# Computed Binding Determinants of a Nanobody Against an Oceanobacillus Flagellar Protein

The binder covers a mixed surface on the target, a flagellar protein from Oceanobacillus (possibly one domain of it). Greasy loop and helix residues form its center, a helix rich in arginine borders one side, and the chain's first residues border another. The binder is a nanobody, a single antibody domain that reaches its target mainly through three loops, CDR1 to CDR3. Every structure and every binding outcome here is computed by a structure prediction model; no assay has measured any of them.

Target sequence: MREIVRNCRLCQESMDNSPFMLCQTCLKESEQVWNFIKKNPFVSIKDISVATEVSFEKVERMINFGKERQQRVVNRE

Starting binder sequence: QVQLQESGGGLVQPGGSLRLSCAASGRIFDILSMSWFRQAPGKEREFVAVAEEDGGSTFYADSVQGRFTVSRDDAKNTVYLQMNSLKPEDTAVYYCAIEVVLPGGPVKNYWGQGTQVTVSA

Computed backbone of the complex, before any changes:
Amino acid sequence: MREIVRNCRLCQESMDNSPFMLCQTCLKESEQVWNFIKKNPFVSIKDISVATEVSFEKVERMINFGKERQQRVVNRE
Amino acid sequence: QVQLQESGGGLVQPGGSLRLSCAASGRIFDILSMSWFRQAPGKEREFVAVAEEDGGSTFYADSVQGRFTVSRDDAKNTVYLQMNSLKPEDTAVYYCAIEVVLPGGPVKNYWGQGTQVTVSA
Repeated sequence: MREIVRNCRLCQESMDNSPFMLCQTCLKESEQVWNFIKKNPFVSIKDISVATEVSFEKVERMINFGKERQQRVVNRE
Repeated sequence: QVQLQESGGGLVQPGGSLRLSCAASGRIFDILSMSWFRQAPGKEREFVAVAEEDGGSTFYADSVQGRFTVSRDDAKNTVYLQMNSLKPEDTAVYYCAIEVVLPGGPVKNYWGQGTQVTVSA
């Protein structure tokens, strides 16, 4: 049986037999982080990390992932 | 708010074909993956097929390789599953799943409510 083995783009943990880019934990944390940003524009990564209790490194990866996706959309236009 | 609308399920004889569709609607910034899962009575839900992001690879469970084809039409935010040479063991509720980036940045997975496929003589 051919397995799909992917690493979560945010936490780097292995996700066996998953077609998704993000694991369930990172999806939940992503929702928390982006909801905080929506309510608190112009916050620093440190402010986000403290408020959501998501590590600084993971918040930084979330922001960078978002920038990557935004650039891909721009390049297709 | 993203909504999924599945169609194409039904009753078919062994050796027959069906084509499932799943259309996503709502505010979507970017689509990462579109996939199909299935769940037979008394069994755990299992992966069937995935169409990875824009122009990316397709992957299939061994049990359907060569018989099923997944495709996506990003202009319509729709994923399809062409199921050929159907067998009784393909009988299940089929679920589509979509991994998307929403406006504002969050990533979420959405699941369809499922469509029944029954393969019976």

Residues are numbered sequentially along each chain. In the starting model, the binder's CDR1 and CDR2 place Asp30, Glu53 and Asp54 among the target's Arg69, Arg72 and Arg76, while Leu32 packs against Met21 and Phe65. In CDR3, Glu99 bonds to the backbone of Met21 and Leu22, Val107 sits among Leu22, Leu27 and Phe65, and Pro106 and Lys108 meet Trp34 and Glu31. The starting design is the first current lead.

## 1. Gly104 to Val and Gly105 to Val

Both glycines sit in CDR3, where they make only marginal contact with the target's Trp34. The changes give each a branched, greasy side chain.

Our calculations indicate that this pair strongly disfavors complex formation with the target. The lead stays as it was. The model finds no reliable placement for either valine, so there are no new contacts to interpret. Added bulk in a flexible glycine stretch may be the problem, but the two changes cannot be separated.

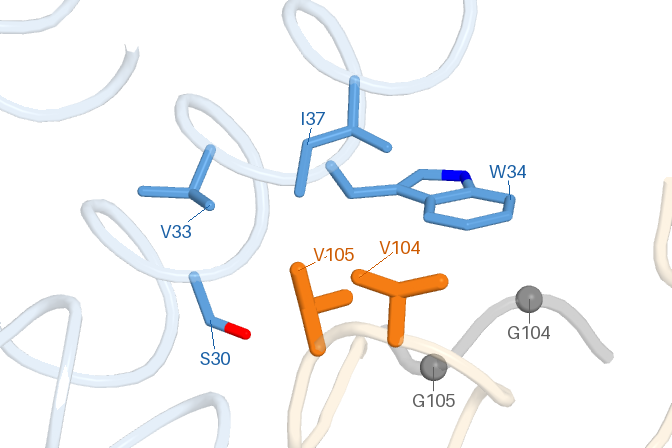
Gly104 to Val and Gly105 to Val near target residues Ser30, Val33, Trp34 and Ile37, with old side chains gray, new ones orange and the target's residues blue. In every panel, a dashed line is a polar contact in that particular model; the text follows the consensus of the predictions, so the two can differ.

## 2. Gly104 to Leu and Asn109 to Asp

Gly104 again starts with little more than a graze of Trp34. Asn109, also in CDR3, packs against the target's Phe20 and Leu27.

It seems that this pair, when placed in the current lead, is unfavorable to predicted binding. The lead is retained. Leu104 reaches Ile37, but Asp109 keeps only a faint contact with Leu27, and the binder's Ser35 loses Pro19. A charged Asp probably suits the greasy Phe20 and Leu27 poorly, though the share owed to each change is unknown.

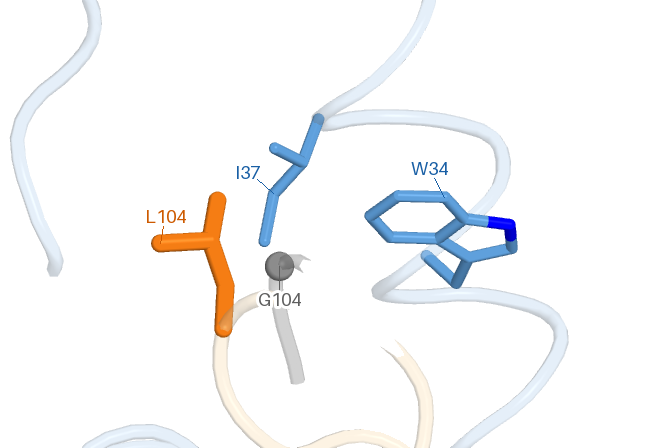
Gly104 to Leu near target residues Trp34 and Ile37, with the old binder laid onto the new pose.

## 3. Leu32 to Phe

Leu32, in CDR1, packs on the target's Met21, Phe65 and Arg69. Phenylalanine keeps the greasy character but is larger and aromatic.

The Phe32 form of the binder is predicted to grip the target much less tightly, and it is set aside. Its pose is too uncertain to yield contacts. The likely inference is one of size: the space that holds leucine may not accept a ring.

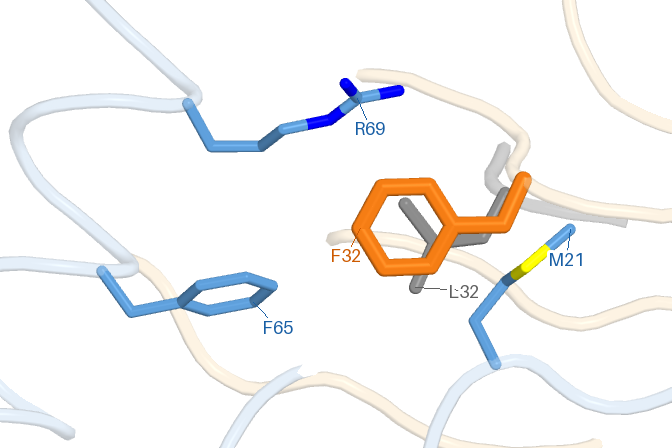
Leu32 to Phe near target residues Met21, Phe65 and Arg69.

## 4. Gly105 to Arg

Gly105 lies beside Trp34 in the model, with Glu31 nearby on the same helix. The change brings in a long, positively charged side chain.

Gly105 to Arg appears to impair predicted binding to the target severely, so the lead is unchanged. No dependable pose emerges, and any attraction to Glu31 goes unseen. As with the earlier valine pair, bulk at this glycine may be poorly tolerated.

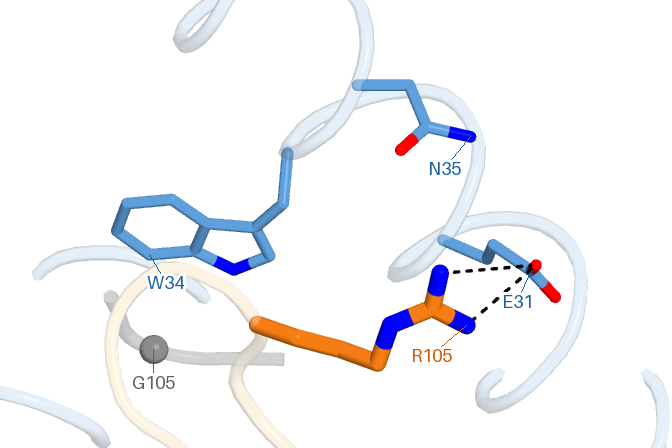
Gly105 to Arg near target residues Glu31, Trp34 and Asn35.

## 5. Val107 to Phe

Val107, in CDR3, packs on the target's Leu22, Leu27 and Phe65. The change replaces a small greasy side chain with a larger aromatic one.

With Phe107 in place, the target is predicted to be engaged better than by the current lead, and this design becomes the new lead. Phe107 touches Leu10, Leu22, Ser30, Met62 and Phe65, and its backbone bonds to Ser30. The wider ring probably covers more of this greasy pocket than valine could.

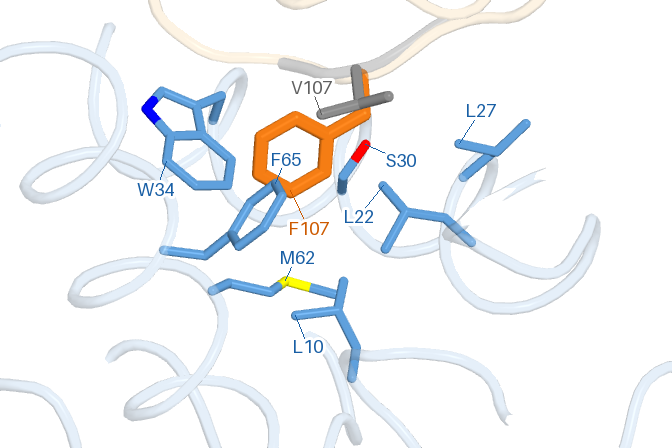
Val107 to Phe near target residues Leu10, Leu22, Leu27, Ser30, Trp34, Met62 and Phe65.

## 6. Asp30 to Trp

In the Phe107 lead, CDR1 residue Asp30 forms a salt bridge with the target's Arg69 and packs on Arg69 and Val73. Tryptophan gives up the charge for a broad aromatic surface.

Our calculations indicate that Asp30 to Trp is neutral toward complex formation with the target, and it is not carried forward. Trp30 lies across Arg69, Arg72, Val73 and Arg76. Wider packing on the arginine side chains may roughly repay the lost salt bridge.

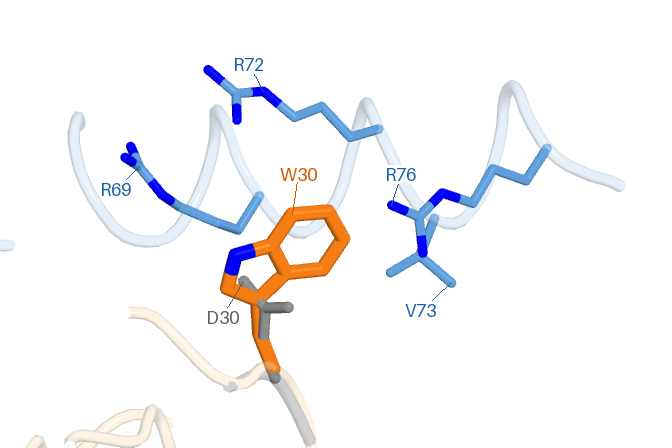
Asp30 to Trp near target residues Arg69, Arg72, Val73 and Arg76.

## 7. Glu53 to Tyr

Glu53, in CDR2, forms salt bridges with the target's Arg69 and Arg72. Tyrosine is aromatic and uncharged.

It seems that Glu53 to Tyr, when placed in the current lead, is unfavorable to predicted binding. The lead holds. Tyr53 still packs on Arg72, and the binder's Glu52 picks up a salt bridge with Arg9, but neither appears to compensate for the negative charge lost between two arginines.

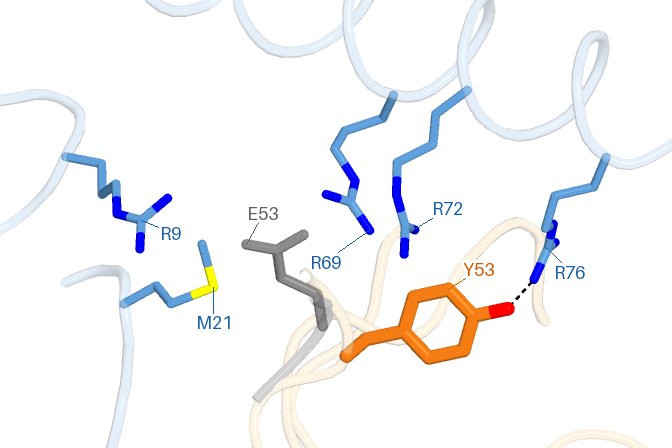
Glu53 to Tyr near target residues Arg9, Met21, Arg69, Arg72 and Arg76.

## 8. Glu99 to Trp and Pro106 to Phe

Both positions are in CDR3. The side chain of Glu99 bonds to the backbone of the target's Met21 and Leu22 and packs on Phe20 and Met21, while Pro106 packs on Glu31 and Trp34.

The Trp99 and Phe106 form of the binder is predicted to grip the target much less tightly, and it is dropped. Neither new side chain is placed with confidence. Loss of the acidic group that held the loop backbone is a plausible cause, but the damage cannot be divided between the two changes.

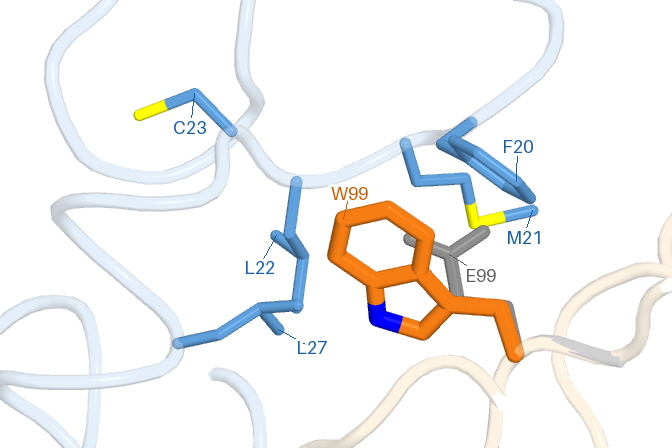
Glu99 to Trp near target residues Phe20, Met21, Leu22, Cys23 and Leu27, with the variant laid onto the earlier design's pose.

## 9. Lys108 to His

Lys108, in CDR3, forms a salt bridge with the target's Glu31. Histidine is shorter and usually carries little charge at neutral pH.

Lys108 to His appears to have no effect on predicted binding to the target, and the lead keeps its lysine. His108 only grazes Leu27 and Glu31. The salt bridge therefore probably contributes little to the predicted binding.

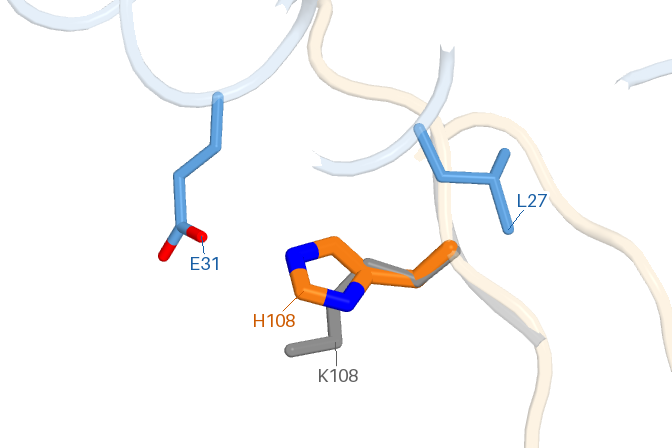
Lys108 to His near target residues Leu27 and Glu31.

## 10. Leu32 to Asn and Asp54 to Tyr

Leu32 packs on Met21, Phe65 and Arg69. Asp54, in CDR2, has no steady contact with the target in the current lead.

With Asn32 and Tyr54 in place, the target is predicted to be engaged far worse than by the current lead, which therefore remains. The model settles on no reliable pose. A polar Asn in a largely greasy site is the likelier fault, although Tyr54 cannot be cleared.

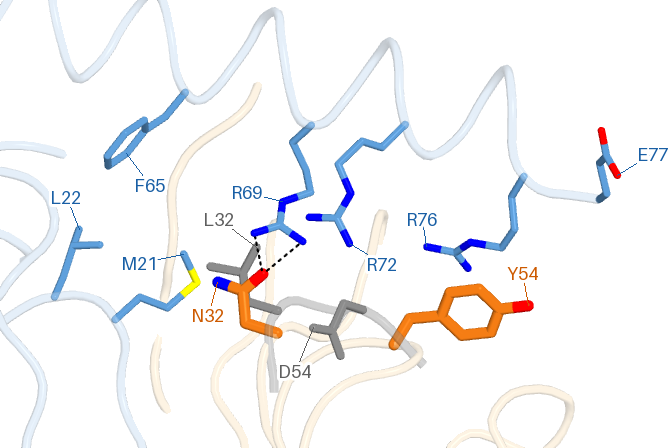
Leu32 to Asn and Asp54 to Tyr near target residues Met21, Leu22, Phe65, Arg69, Arg72, Arg76 and Glu77.

## 11. Phe59 to Leu and Glu99 to Leu

Phe59, in CDR2, packs on the target's Ile4. Glu99 bonds to the backbone of Met21 and Leu22 and packs on Phe20 and Met21.

Our calculations indicate that this pair strongly disfavors complex formation with the target, and the lead does not move. Neither leucine has a trustworthy placement. Leucine cannot replace the hydrogen bonds of Glu99's side chain, which may explain much of the loss, but Phe59 changed too.

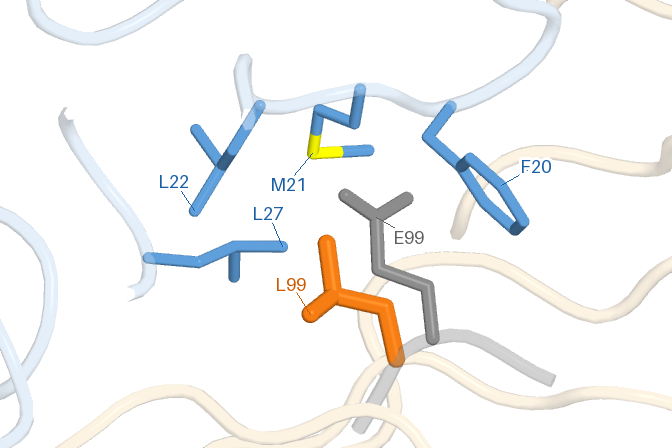
Glu99 to Leu near target residues Phe20, Met21, Leu22 and Leu27.

## 12. Asp30 to Trp and Ser33 to Asn

Asp30 to Trp returns, now with a second CDR1 change. Asp30 contacts Arg69 and Val73, while Ser33 makes only slight contact with the target's Pro19 and Phe20.

It seems that this pair, when placed in the current lead, is favorable to predicted binding, and both changes enter the new lead. Trp30 again spreads over Arg69, Arg72, Val73 and Arg76. Asn33 packs on Met21, and its side chain bonds to the backbone of Pro19. Since Trp30 alone was neutral, the gain probably depends on Asn33, either by itself or in combination.

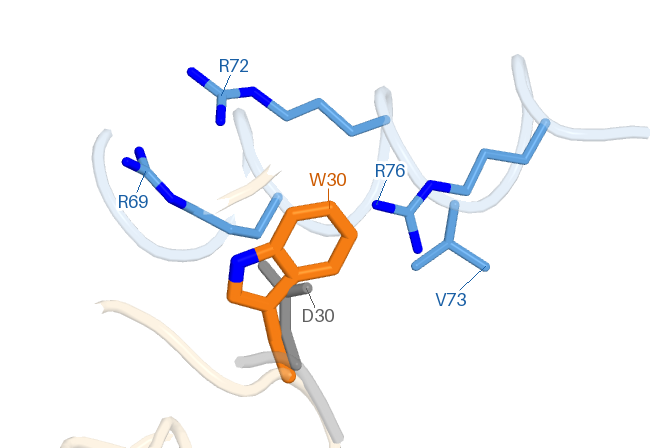
Asp30 to Trp near target residues Arg69, Arg72, Val73 and Arg76.

## 13. Asn109 to His

In the current lead, CDR3 residue Asn109 packs only on the target's Leu27. Histidine is larger and aromatic but can still form hydrogen bonds.

The His109 form of the binder is predicted to grip the target more tightly and becomes the new lead. His109 packs on Phe20 and Leu27, and its side chain bonds to Gln24 and to the backbone of Leu22. Its mix of ring and polar groups probably suits this mixed site.

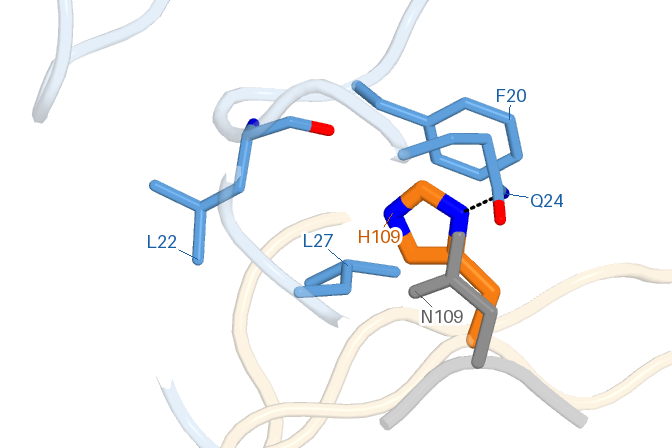
Asn109 to His near target residues Phe20, Leu22, Gln24 and Leu27.

## 14. Glu53 to Gln

Glu53 packs on Met21 and forms salt bridges with Arg69 and Arg72. Glutamine has nearly the same shape without the charge.

Glu53 to Gln appears to impair predicted binding to the target severely, so Glu53 stays. Gln53 has no steady contact with the target, and Trp30 loses its packing on Arg72 and Arg76. With size almost unchanged, the missing negative charge is the likeliest reason.

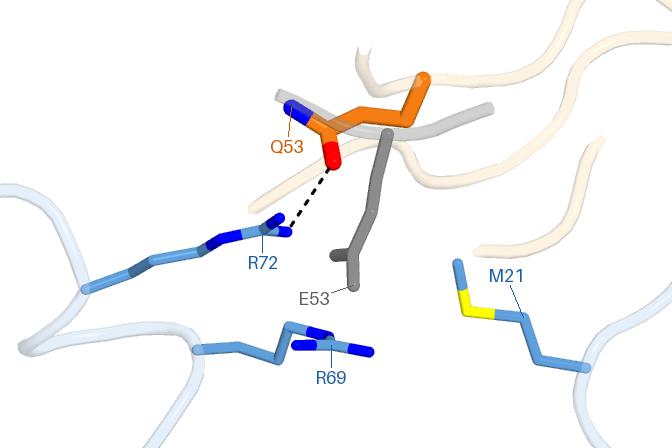
Glu53 to Gln near target residues Met21, Arg69 and Arg72.

## 15. Pro106 to Leu

Pro106 packs on the target's Glu31 and Trp34. Leucine is also greasy but more flexible.

With Leu106 in place, the target is predicted to be engaged worse than by the current lead, which is kept. Leu106 holds on to Glu31 but loses Trp34. Phe107's backbone bond to Ser30 and Lys108's salt bridge with Glu31 also vanish. Proline's rigidity may help to hold this stretch of loop in place.

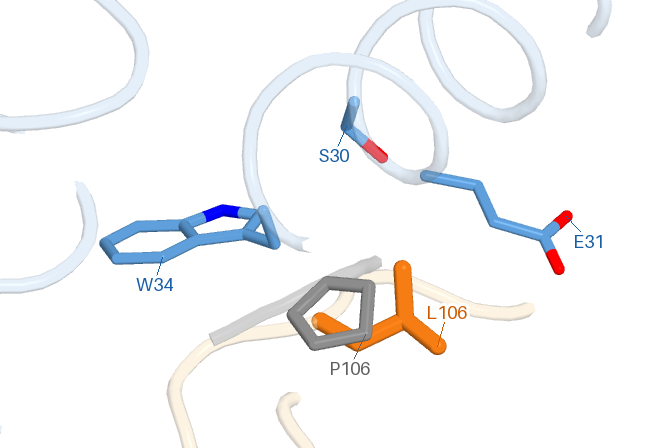
Pro106 to Leu near target residues Ser30, Glu31 and Trp34.

## 16. Phe107 to Trp

Phe107 now packs on Leu10, Leu22, Ser30, Trp34, Met62 and Phe65, with a backbone bond to Ser30. Tryptophan is a still larger aromatic.

Our calculations indicate that Phe107 to Trp strongly disfavors complex formation with the target, and the lead retains Phe107. Trp107 loses only Trp34 among its own contacts, but Leu32 loses Arg69 and His109 loses its bond to the backbone of Leu22. The extra bulk may disturb these neighbors, though the contacts do not fully account for so large a drop.

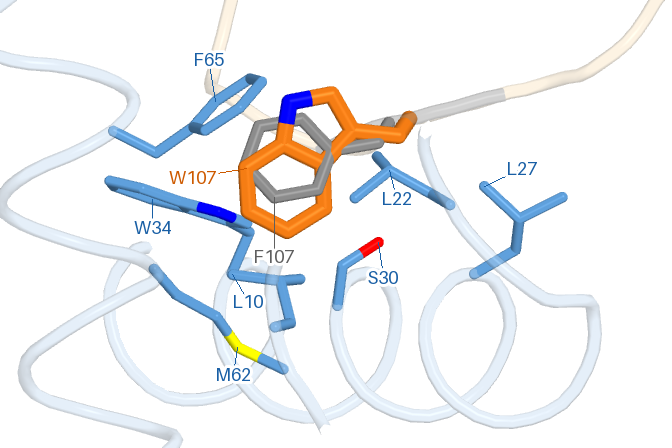
Phe107 to Trp near target residues Leu10, Leu22, Leu27, Ser30, Trp34, Met62 and Phe65.

## 17. Leu32 to Ser

Leu32 still packs on Met21, Phe65 and Arg69. Serine is small and polar.

It seems that Leu32 to Ser, when placed in the current lead, is highly unfavorable to predicted binding, and it goes no further. Ser32 has only a trace of contact with Met21. Nearby, Asn33 loses Met21, Phe37 loses Phe20 and Phe47 loses Pro19. Serine is probably too small and polar to fill leucine's place.

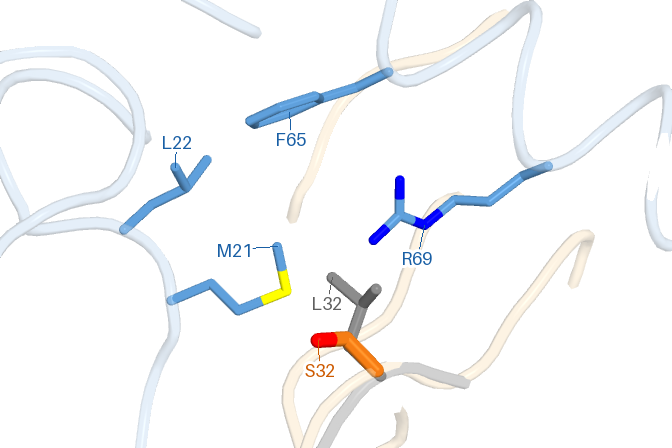
Leu32 to Ser near target residues Met21, Leu22, Phe65 and Arg69.

## 18. Glu99 to Arg and Pro106 to Leu

Glu99 packs on Phe20, Met21 and Leu22, and its side chain bonds to the backbone of Met21 and Leu22. Pro106 packs on Glu31 and Trp34.

The Arg99 and Leu106 form of the binder is predicted to grip the target much less tightly, leaving the lead in place. Neither side chain has a confident pose. Leu106 alone brought a smaller loss, so Arg99 probably adds harm by removing the acidic group and reversing its charge.

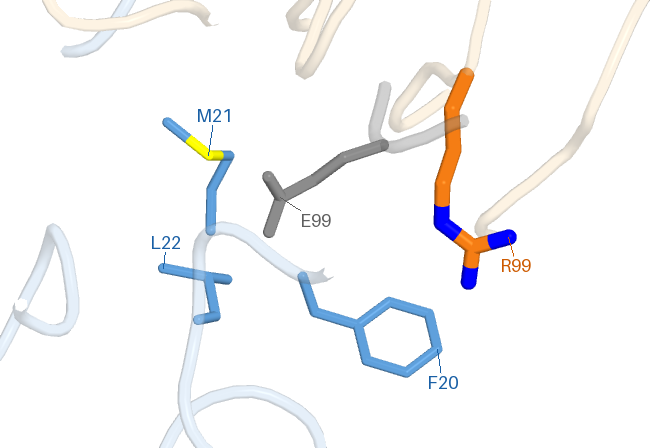
Glu99 to Arg near target residues Phe20, Met21 and Leu22.

## The best design

The overall best is the lead from candidate 13, which carries Asp30 to Trp, Ser33 to Asn, Val107 to Phe and Asn109 to His. It is predicted to bind far better than the starting design, with a confidently modelled interface.

Final binder sequence: QVQLQESGGGLVQPGGSLRLSCAASGRIFWILNMSWFRQAPGKEREFVAVAEEDGGSTFYADSVQGRFTVSRDDAKNTVYLQMNSLKPEDTAVYYCAIEVVLPGGPFKHYWGQGTQVTVSA

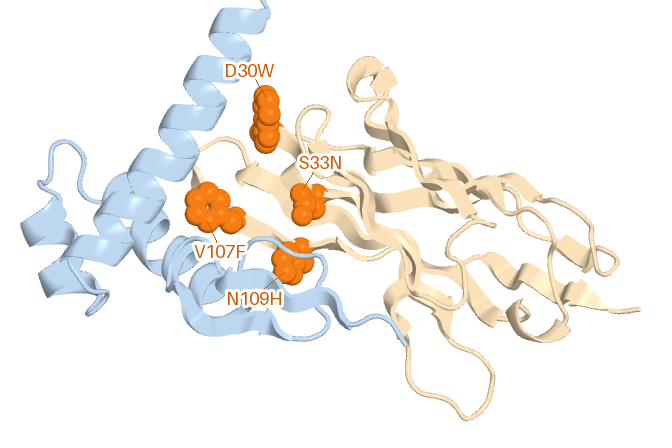
The whole final complex, with the target in pale blue, the binder in pale orange, and the side chains that differ from the start as orange spheres.

## What this target wants from a binder

The predictions favor a greasy core flanked by well-placed charge. Position 107 wants a phenylalanine-sized aromatic for the pocket around Leu22, Met62 and Phe65: valine does less well, and tryptophan is far worse. Position 32 wants leucine, since both phenylalanine and serine cost heavily on their own.

Against the target's arginines, position 53 needs a negative charge, as neither tyrosine nor glutamine replaces glutamate. Tryptophan at position 30 is acceptable beside them but brings no gain alone; it helped only alongside Asn33, whose own effect remains untested.

At the Phe20 to Leu22 loop, glutamate at position 99 appears important for its bonds to the backbone. Every replacement there fared far worse, though always with a second change. Histidine suits position 109, combining packing with hydrogen bonds.

In the rest of CDR3, the predictions favor proline at 106 and glycine at 105, where arginine alone was costly. Bulk at 104 also looks unwise, but it was tried only in pairs. Position 108 is more forgiving, with lysine and histidine predicted to perform alike. The main things to avoid are oversized side chains in the core, polar ones at position 32, and the loss of negative charge facing Arg69 and Arg72.